# A nanobody against ribosomal protein uL18

A phenylalanine stands out from a β-strand of bacterial uL18, a protein of the large ribosomal subunit, and offers its ring to an approaching nanobody. Nearby strands carry a tyrosine, a glutamine and small polar residues, and beyond them lies a charged stretch of loop and helix.

Target sequence: MNDKKQSRLRRARKARSSMRRKGVSRLCVFRTPRHIYAQIIQPTEAGDRVVASASTLDESLRGQGATGNAQAAERVGTLLAERGKQAGVTQVAFDRSGFKYHGRVKALADAARAGGLEF

Starting nanobody: EVQLQASGGGLVQAGGSLRLSCAASGSIRWLPIFAWYRQSPGKERELVAKSDGYESKYADSVKGRFTISNDAAKNTVDLQMNSLKPEDTAVYYCNAQTVIRSGGDFYELDVWGQGTQVTVSS

Backbone model:
């Protein structure tokens, strides 16, 4: 249990260090059993700035069924892509926060790409 | 640890205005979903206004009179209350649903502030 969490966190730190060196915007994803969250984070001289976010808690996504499945993650990805483009960001690095690229994380990423984000 | 501090309550005459403010303190914060609830004596706590930073939702009884504003950079939410009525008398509570990063990991939080009394006299 603790070892899996520590391994995930180590993976997250390594990926973020690489992205930070490139100075690119990040699509950061994290999940819990009930919800999935995503943000586009843009590095600036004053620090990281969240320029778009979406989650299964958003008002525009409420009442559309269960929040802990791949379909909900897909809706979050679609909404995040719309909000990211409205904020002028289309190119991002995908930061999966050390989670494996499958299930809900993959569904969100696929939907974000279909919505026009490039990564 | 994240804590919410609500302020701005008080006594005001009907037709007057008040501005409530709620500040989140603690560790690094993500864009929160802020809400204001209120509770009158003998009634259940009810949603007054809610904002996810993109859309706002209001109780029917306050639409057009109250405005919620969210400042994600400062982790604050304000509730501007205009044209106050005696029926608005209640204890007002702020709430945040957010994800924080602590110890290199993520944690969901559903945090409630202590109430601030709003009393509207005739």

All structures and effects on binding here are computed rather than measured, and they may be mistaken. Residues are numbered sequentially along each chain, without an antibody numbering scheme.

At the start, the binder's CDR1 rests W30 against that phenylalanine, target F30, and against target Q39. CDR2 faces target S53, E59 and R83, while CDR3 covers target F30, T32 and Y37 and reaches the basic N-terminal segment. Each mutant is made from the best design so far, the incumbent, and compared with it.

## CDR2 and the margins of CDR3

K50→Y in CDR2 is paired with G104→L in CDR3, and predicted affinity falls. In the incumbent, binder K50 forms a salt bridge with target E59 while sitting near the like charge of target R62, and binder G104 only grazes target L9. The mutant cannot be placed reliably on the target. Losing the salt bridge is a plausible cause, but this pair does not separate the two mutations.

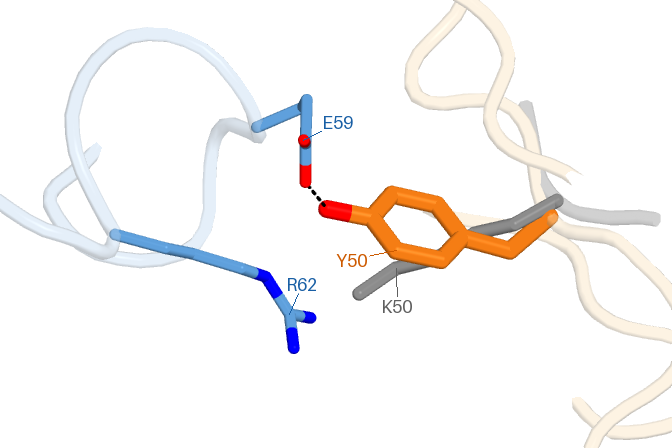
K50→Y beside target E59 and R62, with the old side chain in gray, the new one in orange and target residues in blue. Each close-up shows one of several predicted models, with close polar atoms joined by dashes; the description keeps to bonds found in a majority of the models.

L109→V, late in CDR3, leaves predicted binding about the same. Neither side chain keeps a lasting contact with the target, which probably explains why shortening it matters little. Binder W30 picks up a contact with target A38, but the mutation is not kept.

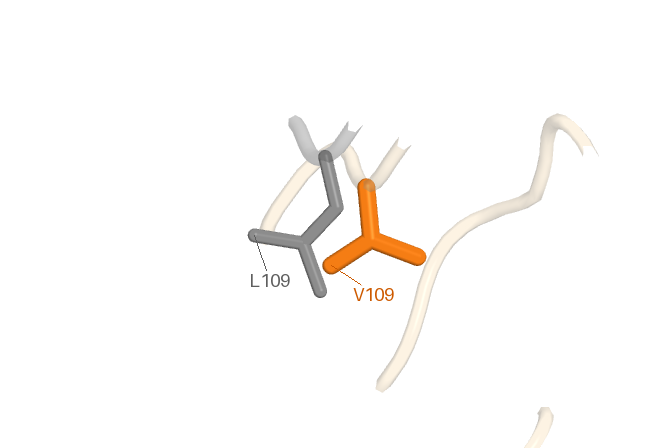
L109→V, with no target residue near enough to be drawn.

## CDR1 and the target's strands

With L31→E in CDR1, the nanobody is predicted to bind worse. The leucine lightly brushes target Q39 and S53, and the glutamate mutant has no dependable bound structure. There is little packing to lose, so the cost may come from bringing a carboxylate up to uncharged strand residues that cannot repay its loss of water.

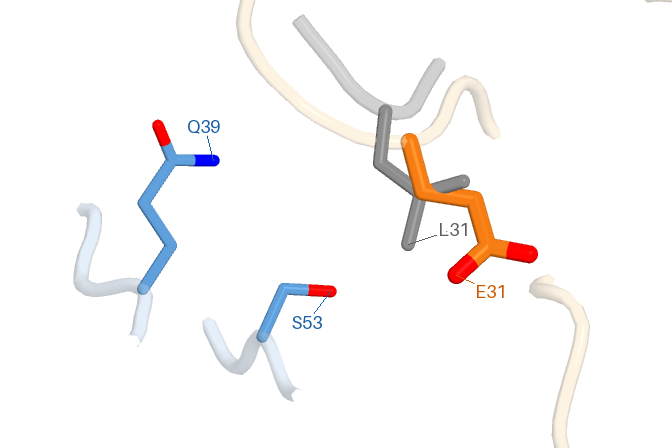
L31→E near target Q39 and S53.

R29→V and W30→F change CDR1 together, and predicted affinity increases. Binder R29 has no stable partner, whereas V29 makes a backbone hydrogen bond to target Q39. Binder W30 lies against target F30 and Q39, and the phenylalanine replacing it settles among target Y37, A38, Q39, S53 and S55. In CDR3, D105 loses its packing with target L9 and Y107 its hydrogen bond to target K5.

A smaller ring may fit the strands more closely and let the loop's backbone approach, though neither mutation can be credited alone. Both are carried forward in the new incumbent.

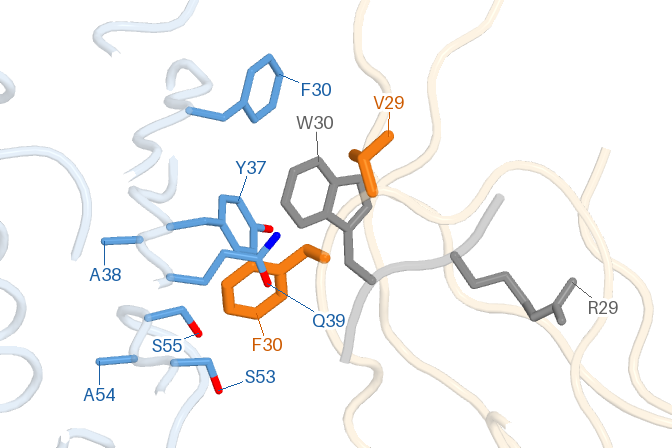
R29→V and W30→F against target F30, Y37, A38, Q39, S53 and S55.

## CDR3, from the strands to the basic segment

Predicted binding is weaker after E108→P in CDR3. The glutamate both packs against and hydrogen-bonds to target T32 and Y37, while proline retains only packing with T32. A new contact between binder L31 and target S53 does not make up the difference. The two target hydroxyl groups seem to favor a hydrogen-bond acceptor, which proline's side chain cannot supply.

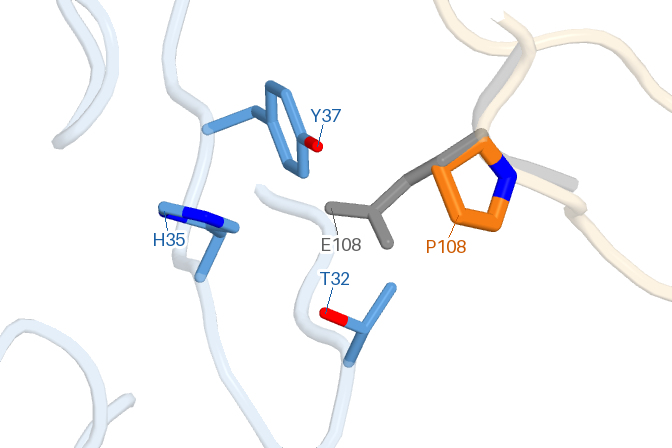
E108→P next to target T32, H35 and Y37.

G104→E, in the middle of CDR3, makes predicted affinity decrease. Where glycine just reaches target L9, glutamate lies against target R13. Binder E55 also gains a contact with target S60, and binder D105 with target L9. These added contacts do not explain the loss, and they show that an acid beside an arginine is no guarantee of improvement.

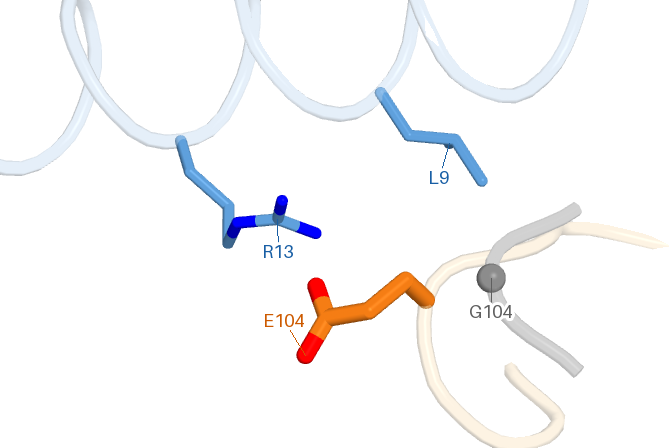
G104→E with target L9 and R13.

## CDR2 along the strand and acidic turn

D52→S in CDR2 has no clear effect on predicted affinity. The aspartate hydrogen-bonds to the backbone of target E59 but sits close to another acid, target D58. Serine removes both the bond and the like-charge pairing, and scarcely meets D58. Binder E55 then takes over both, while binder F30 adds a contact with target A54. The benefit and its cost appear simply to move along the loop, and the incumbent keeps D52.

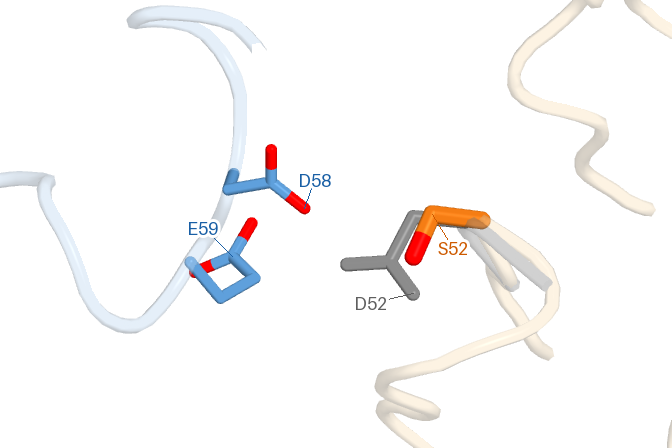
D52→S near target D58 and E59.

For Y54→E, also in CDR2, predicted affinity falls steeply. The tyrosine hydrogen-bonds to the backbone of target S53 and leans on target R83. Glutamate could in principle pair with that arginine, yet no convincing complex emerges. An opposite charge apparently cannot replace a broad ring tipped with a hydrogen-bond donor.

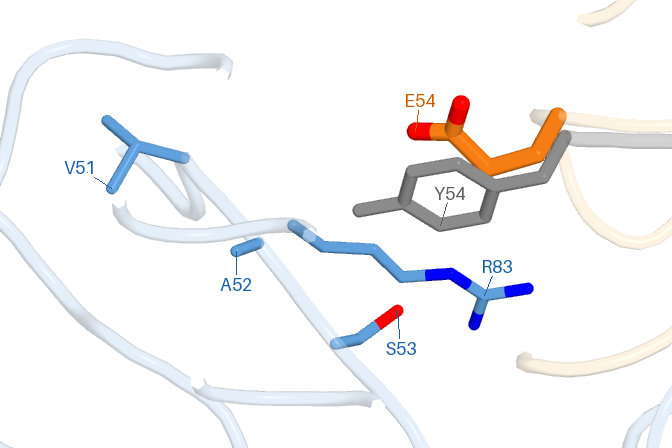
Y54→E laid onto the incumbent's pose, with target V51, A52, S53 and R83.

The Y54→S mutant is predicted to bind far worse, and its position on the target is uncertain. Serine keeps a hydroxyl but holds it much closer to the main chain. It probably cannot reach the backbone of target S53, and it has no ring to lay against target R83.

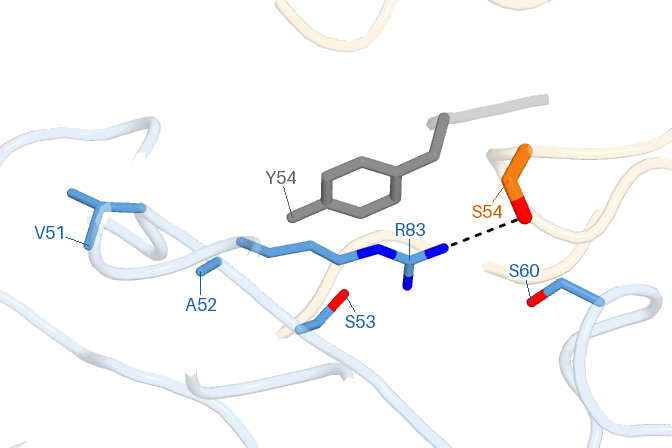
Y54→S among target V51, A52, S53, S60 and R83.

## The aromatic contacts and their neighbors

Combining F30→L in CDR1 with F106→Y in CDR3 gives weaker predicted binding. Binder F30 spreads across target Y37, A38, Q39, S53 and S55, but leucine holds only Q39. At binder position 106, tyrosine still meets target F30 but loses target R8. CDR2 gains packing against target D58, E59 and S60 without restoring the balance. Reduced coverage of the strands is a likely contributor, although either mutation could be responsible.

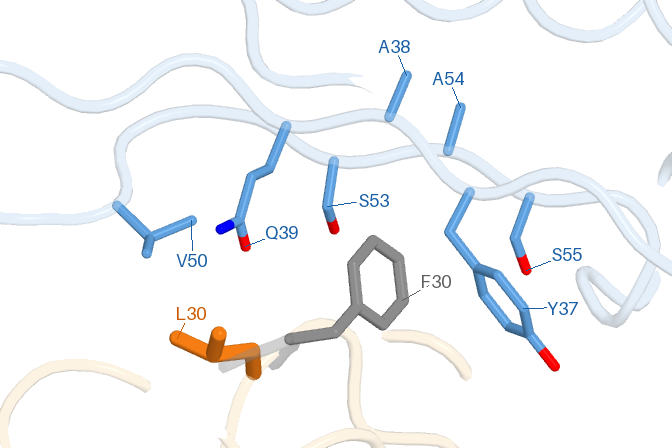
F30→L facing target Y37, A38, Q39, S53 and S55.

On its own, G104→L in CDR3 leaves predicted affinity essentially level. The glycine's faint contact with target L9 disappears, and leucine finds no consistent partner. Since bulk is tolerated here, K50→Y becomes the likelier cause of the first mutant's decline, with the caveat that CDR1 has changed in between.

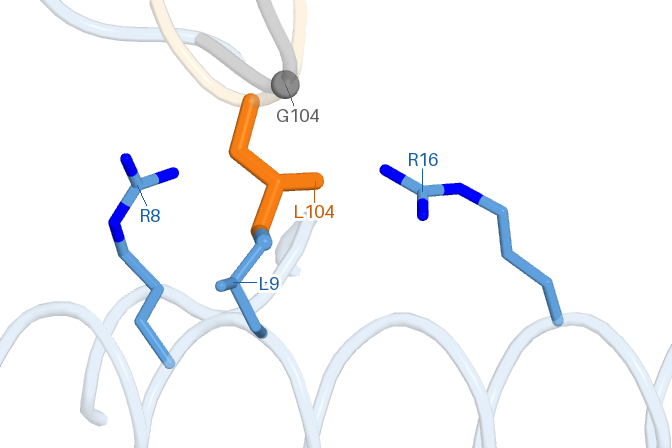
G104→L near target R8, L9 and R16.

When L31→F in CDR1 accompanies Y54→E in CDR2, predicted binding is much weaker. The incumbent has a backbone hydrogen bond from binder L31 to target Q39, along with the tyrosine's contacts to target S53 and R83. The mutant yields no trustworthy arrangement for comparison. Y54→E alone already causes a large loss, so little can be learned about phenylalanine at position 31.

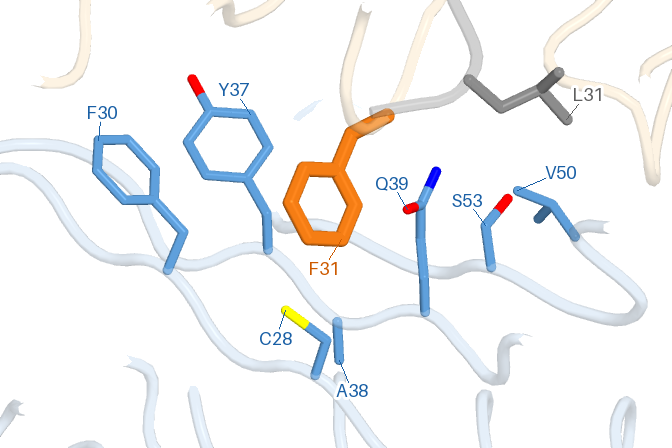
L31→F with target F30, Y37, Q39, V50 and S53.

Predicted affinity decreases sharply with Y54→V in CDR2. Valine is hydrophobic, but it is short and its side chain cannot hydrogen-bond to target S53, and again the complex is poorly defined. An acid, a small alcohol and a branched hydrocarbon all fare badly here, which suggests that the site needs tyrosine's reach, ring or terminal hydroxyl, perhaps all together.

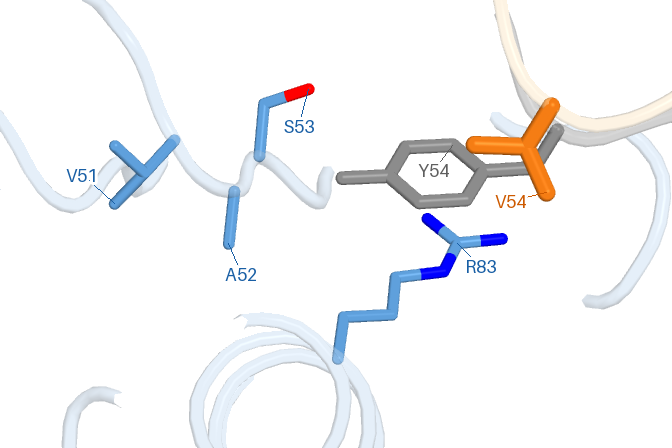
Y54→V laid onto the incumbent's pose, beside target V51, A52, S53 and R83.

The CDR1 mutant L31→Q is predicted to bind about as well as the incumbent. The leucine's backbone hydrogen bond to target Q39 gives way to a hydrogen bond from glutamine to target S53, apparently an even trade, and leucine stays. Glutamine is close to glutamate in shape, so the earlier loss with L31→E, on the starting CDR1, may reflect charge more than polarity.

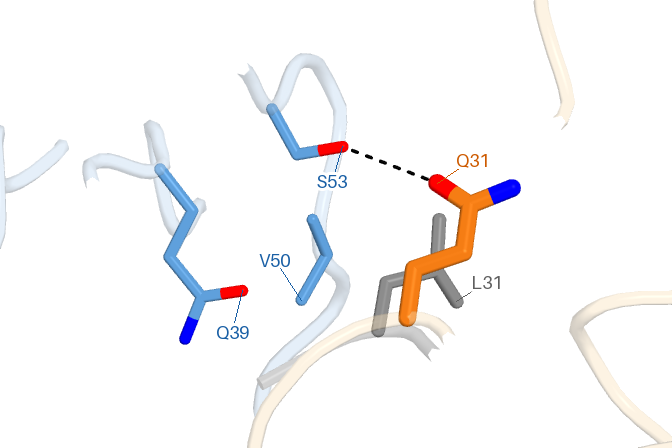
L31→Q next to target Q39, V50 and S53.

With G104→Q in CDR3, predicted affinity hardly moves, and glycine is retained. Glutamine gives up the marginal contact with target L9 and makes no persistent one of its own. Both neutral replacements at this position are tolerated, so the penalty for glutamate probably stems from its charge, perhaps because binder D105 is next door.

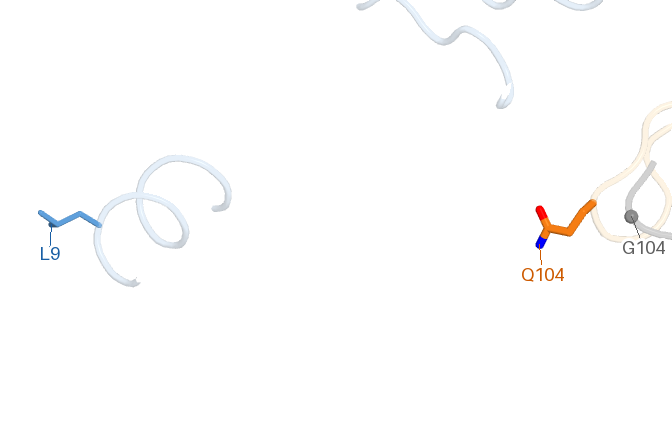
G104→Q near target L9.

## The charged helix beside CDR2

K57→R lengthens a basic side chain in CDR2, and predicted affinity rises. The lysine only skims target E59, whereas arginine forms a salt bridge with it and packs against both E59 and target R62. This puts its positive charge near R62, but binder K50 no longer has that same unfavorable pairing, and binder D52 gains packing with target D58.

The longer reach and flat guanidinium group plausibly let arginine engage the acid while lying alongside another arginine. R57 joins V29 and F30 in the incumbent.

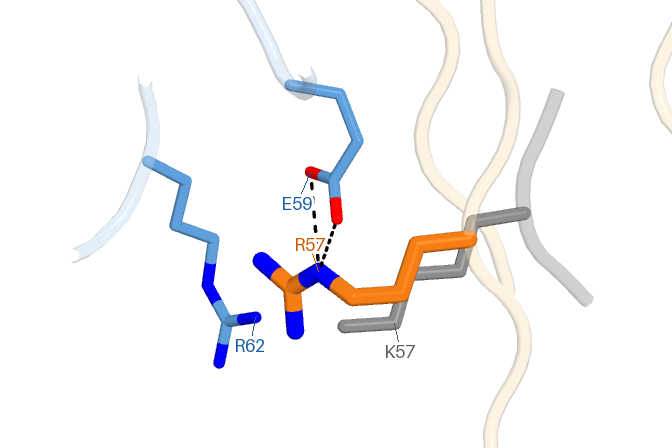
K57→R with target E59 and R62.

## CDR1 on the face of the sheet

F30→G removes a CDR1 side chain, and the mutant is predicted to bind worse. In this incumbent the ring contacts target F30, Y37, A38 and Q39, while glycine makes only glancing contact with target Q39 and V50. The hydrogen bonds from binder V29 to target Q39 and from binder E108 to target T32 also vanish, as does the packing of binder E55 on target E59.

Binder D52 gains a salt bridge to target R83 and binder E55 a hydrogen bond to target S60, while binder R101 comes near the like charge of target R26. Such widespread changes suggest that the ring helps seat all three loops, and it is kept.

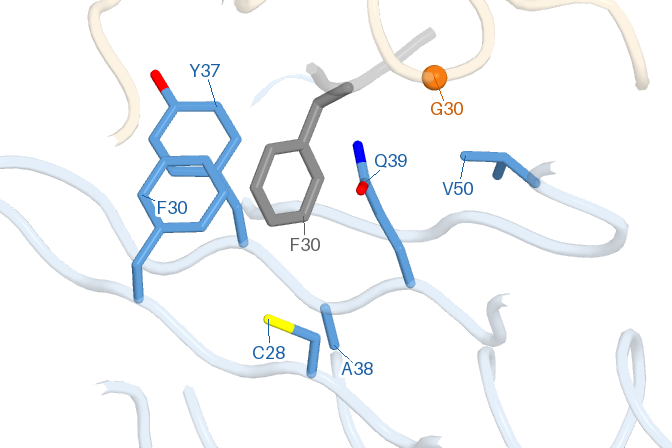
F30→G opposite target F30, Y37, A38, Q39 and V50.

With L31→P in CDR1, predicted binding is much stronger. Proline rests on target V50 and S53, just as leucine does in the incumbent, so the local contacts do not explain the gain. Farther away, binder F106 acquires contacts with target S97 and F99. Binder D105 loses its packing and salt bridge with target K5, and binder D52 its packing with target D58.

Proline restricts the backbone, and it may hold CDR1 in a shape that suits the sheet while letting CDR3 settle differently. The mutation is carried forward.

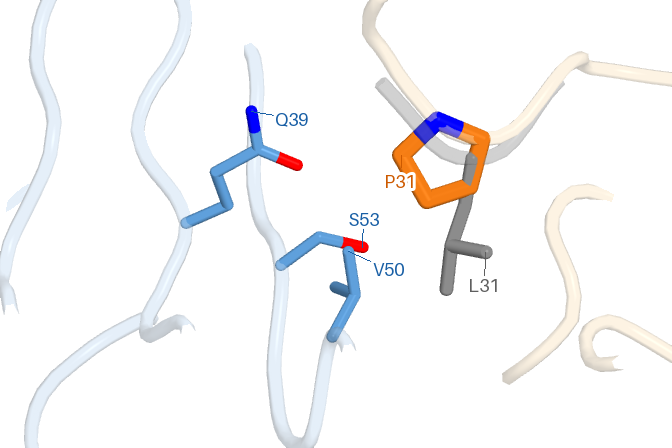
L31→P beside target Q39, V50 and S53.

## The whole interface

The best design carries R29→V, W30→F, L31→P and K57→R. It is predicted to bind far better than the starting nanobody, and its modelled interface is well defined.

Final sequence: EVQLQASGGGLVQAGGSLRLSCAASGSIVFPPIFAWYRQSPGKERELVAKSDGYESRYADSVKGRFTISNDAAKNTVDLQMNSLKPEDTAVYYCNAQTVIRSGGDFYELDVWGQGTQVTVSS

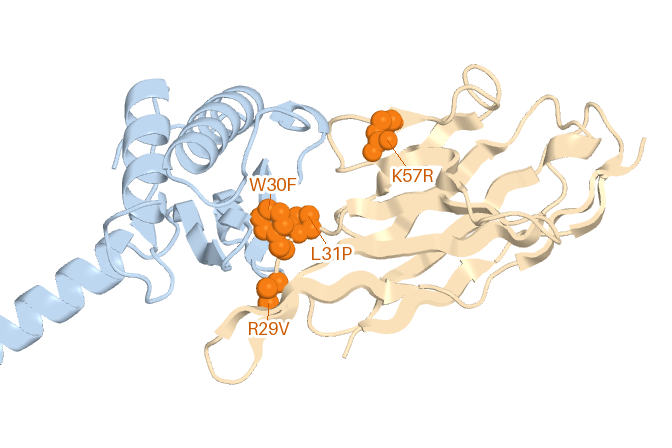
The final complex, with the target in pale blue, the binder in pale orange and the side chains that differ from the start as orange spheres.

On the target's strands, the predictions favor a compact, hydrophobic CDR1. A phenyl ring at binder position 30 covers the patch around target F30, Y37 and Q39, flanked by a backbone hydrogen bond from V29 and by proline at 31. In CDR2 they favor tyrosine at 54, spanning the backbone of target S53 and the side chain of target R83, and arginine at 57 to pair with target E59. In CDR3 they favor a hydrogen-bond acceptor, E108, facing target T32 and Y37. Binder I33, V99 and F106 add hydrophobic packing, though none is tested alone.

The predictions argue most strongly against replacing binder Y54 with a small or acidic residue. They also disfavor stripping the ring from binder position 30, putting proline at 108, and placing glutamate at 31 or 104, even though this target is rich in basic residues.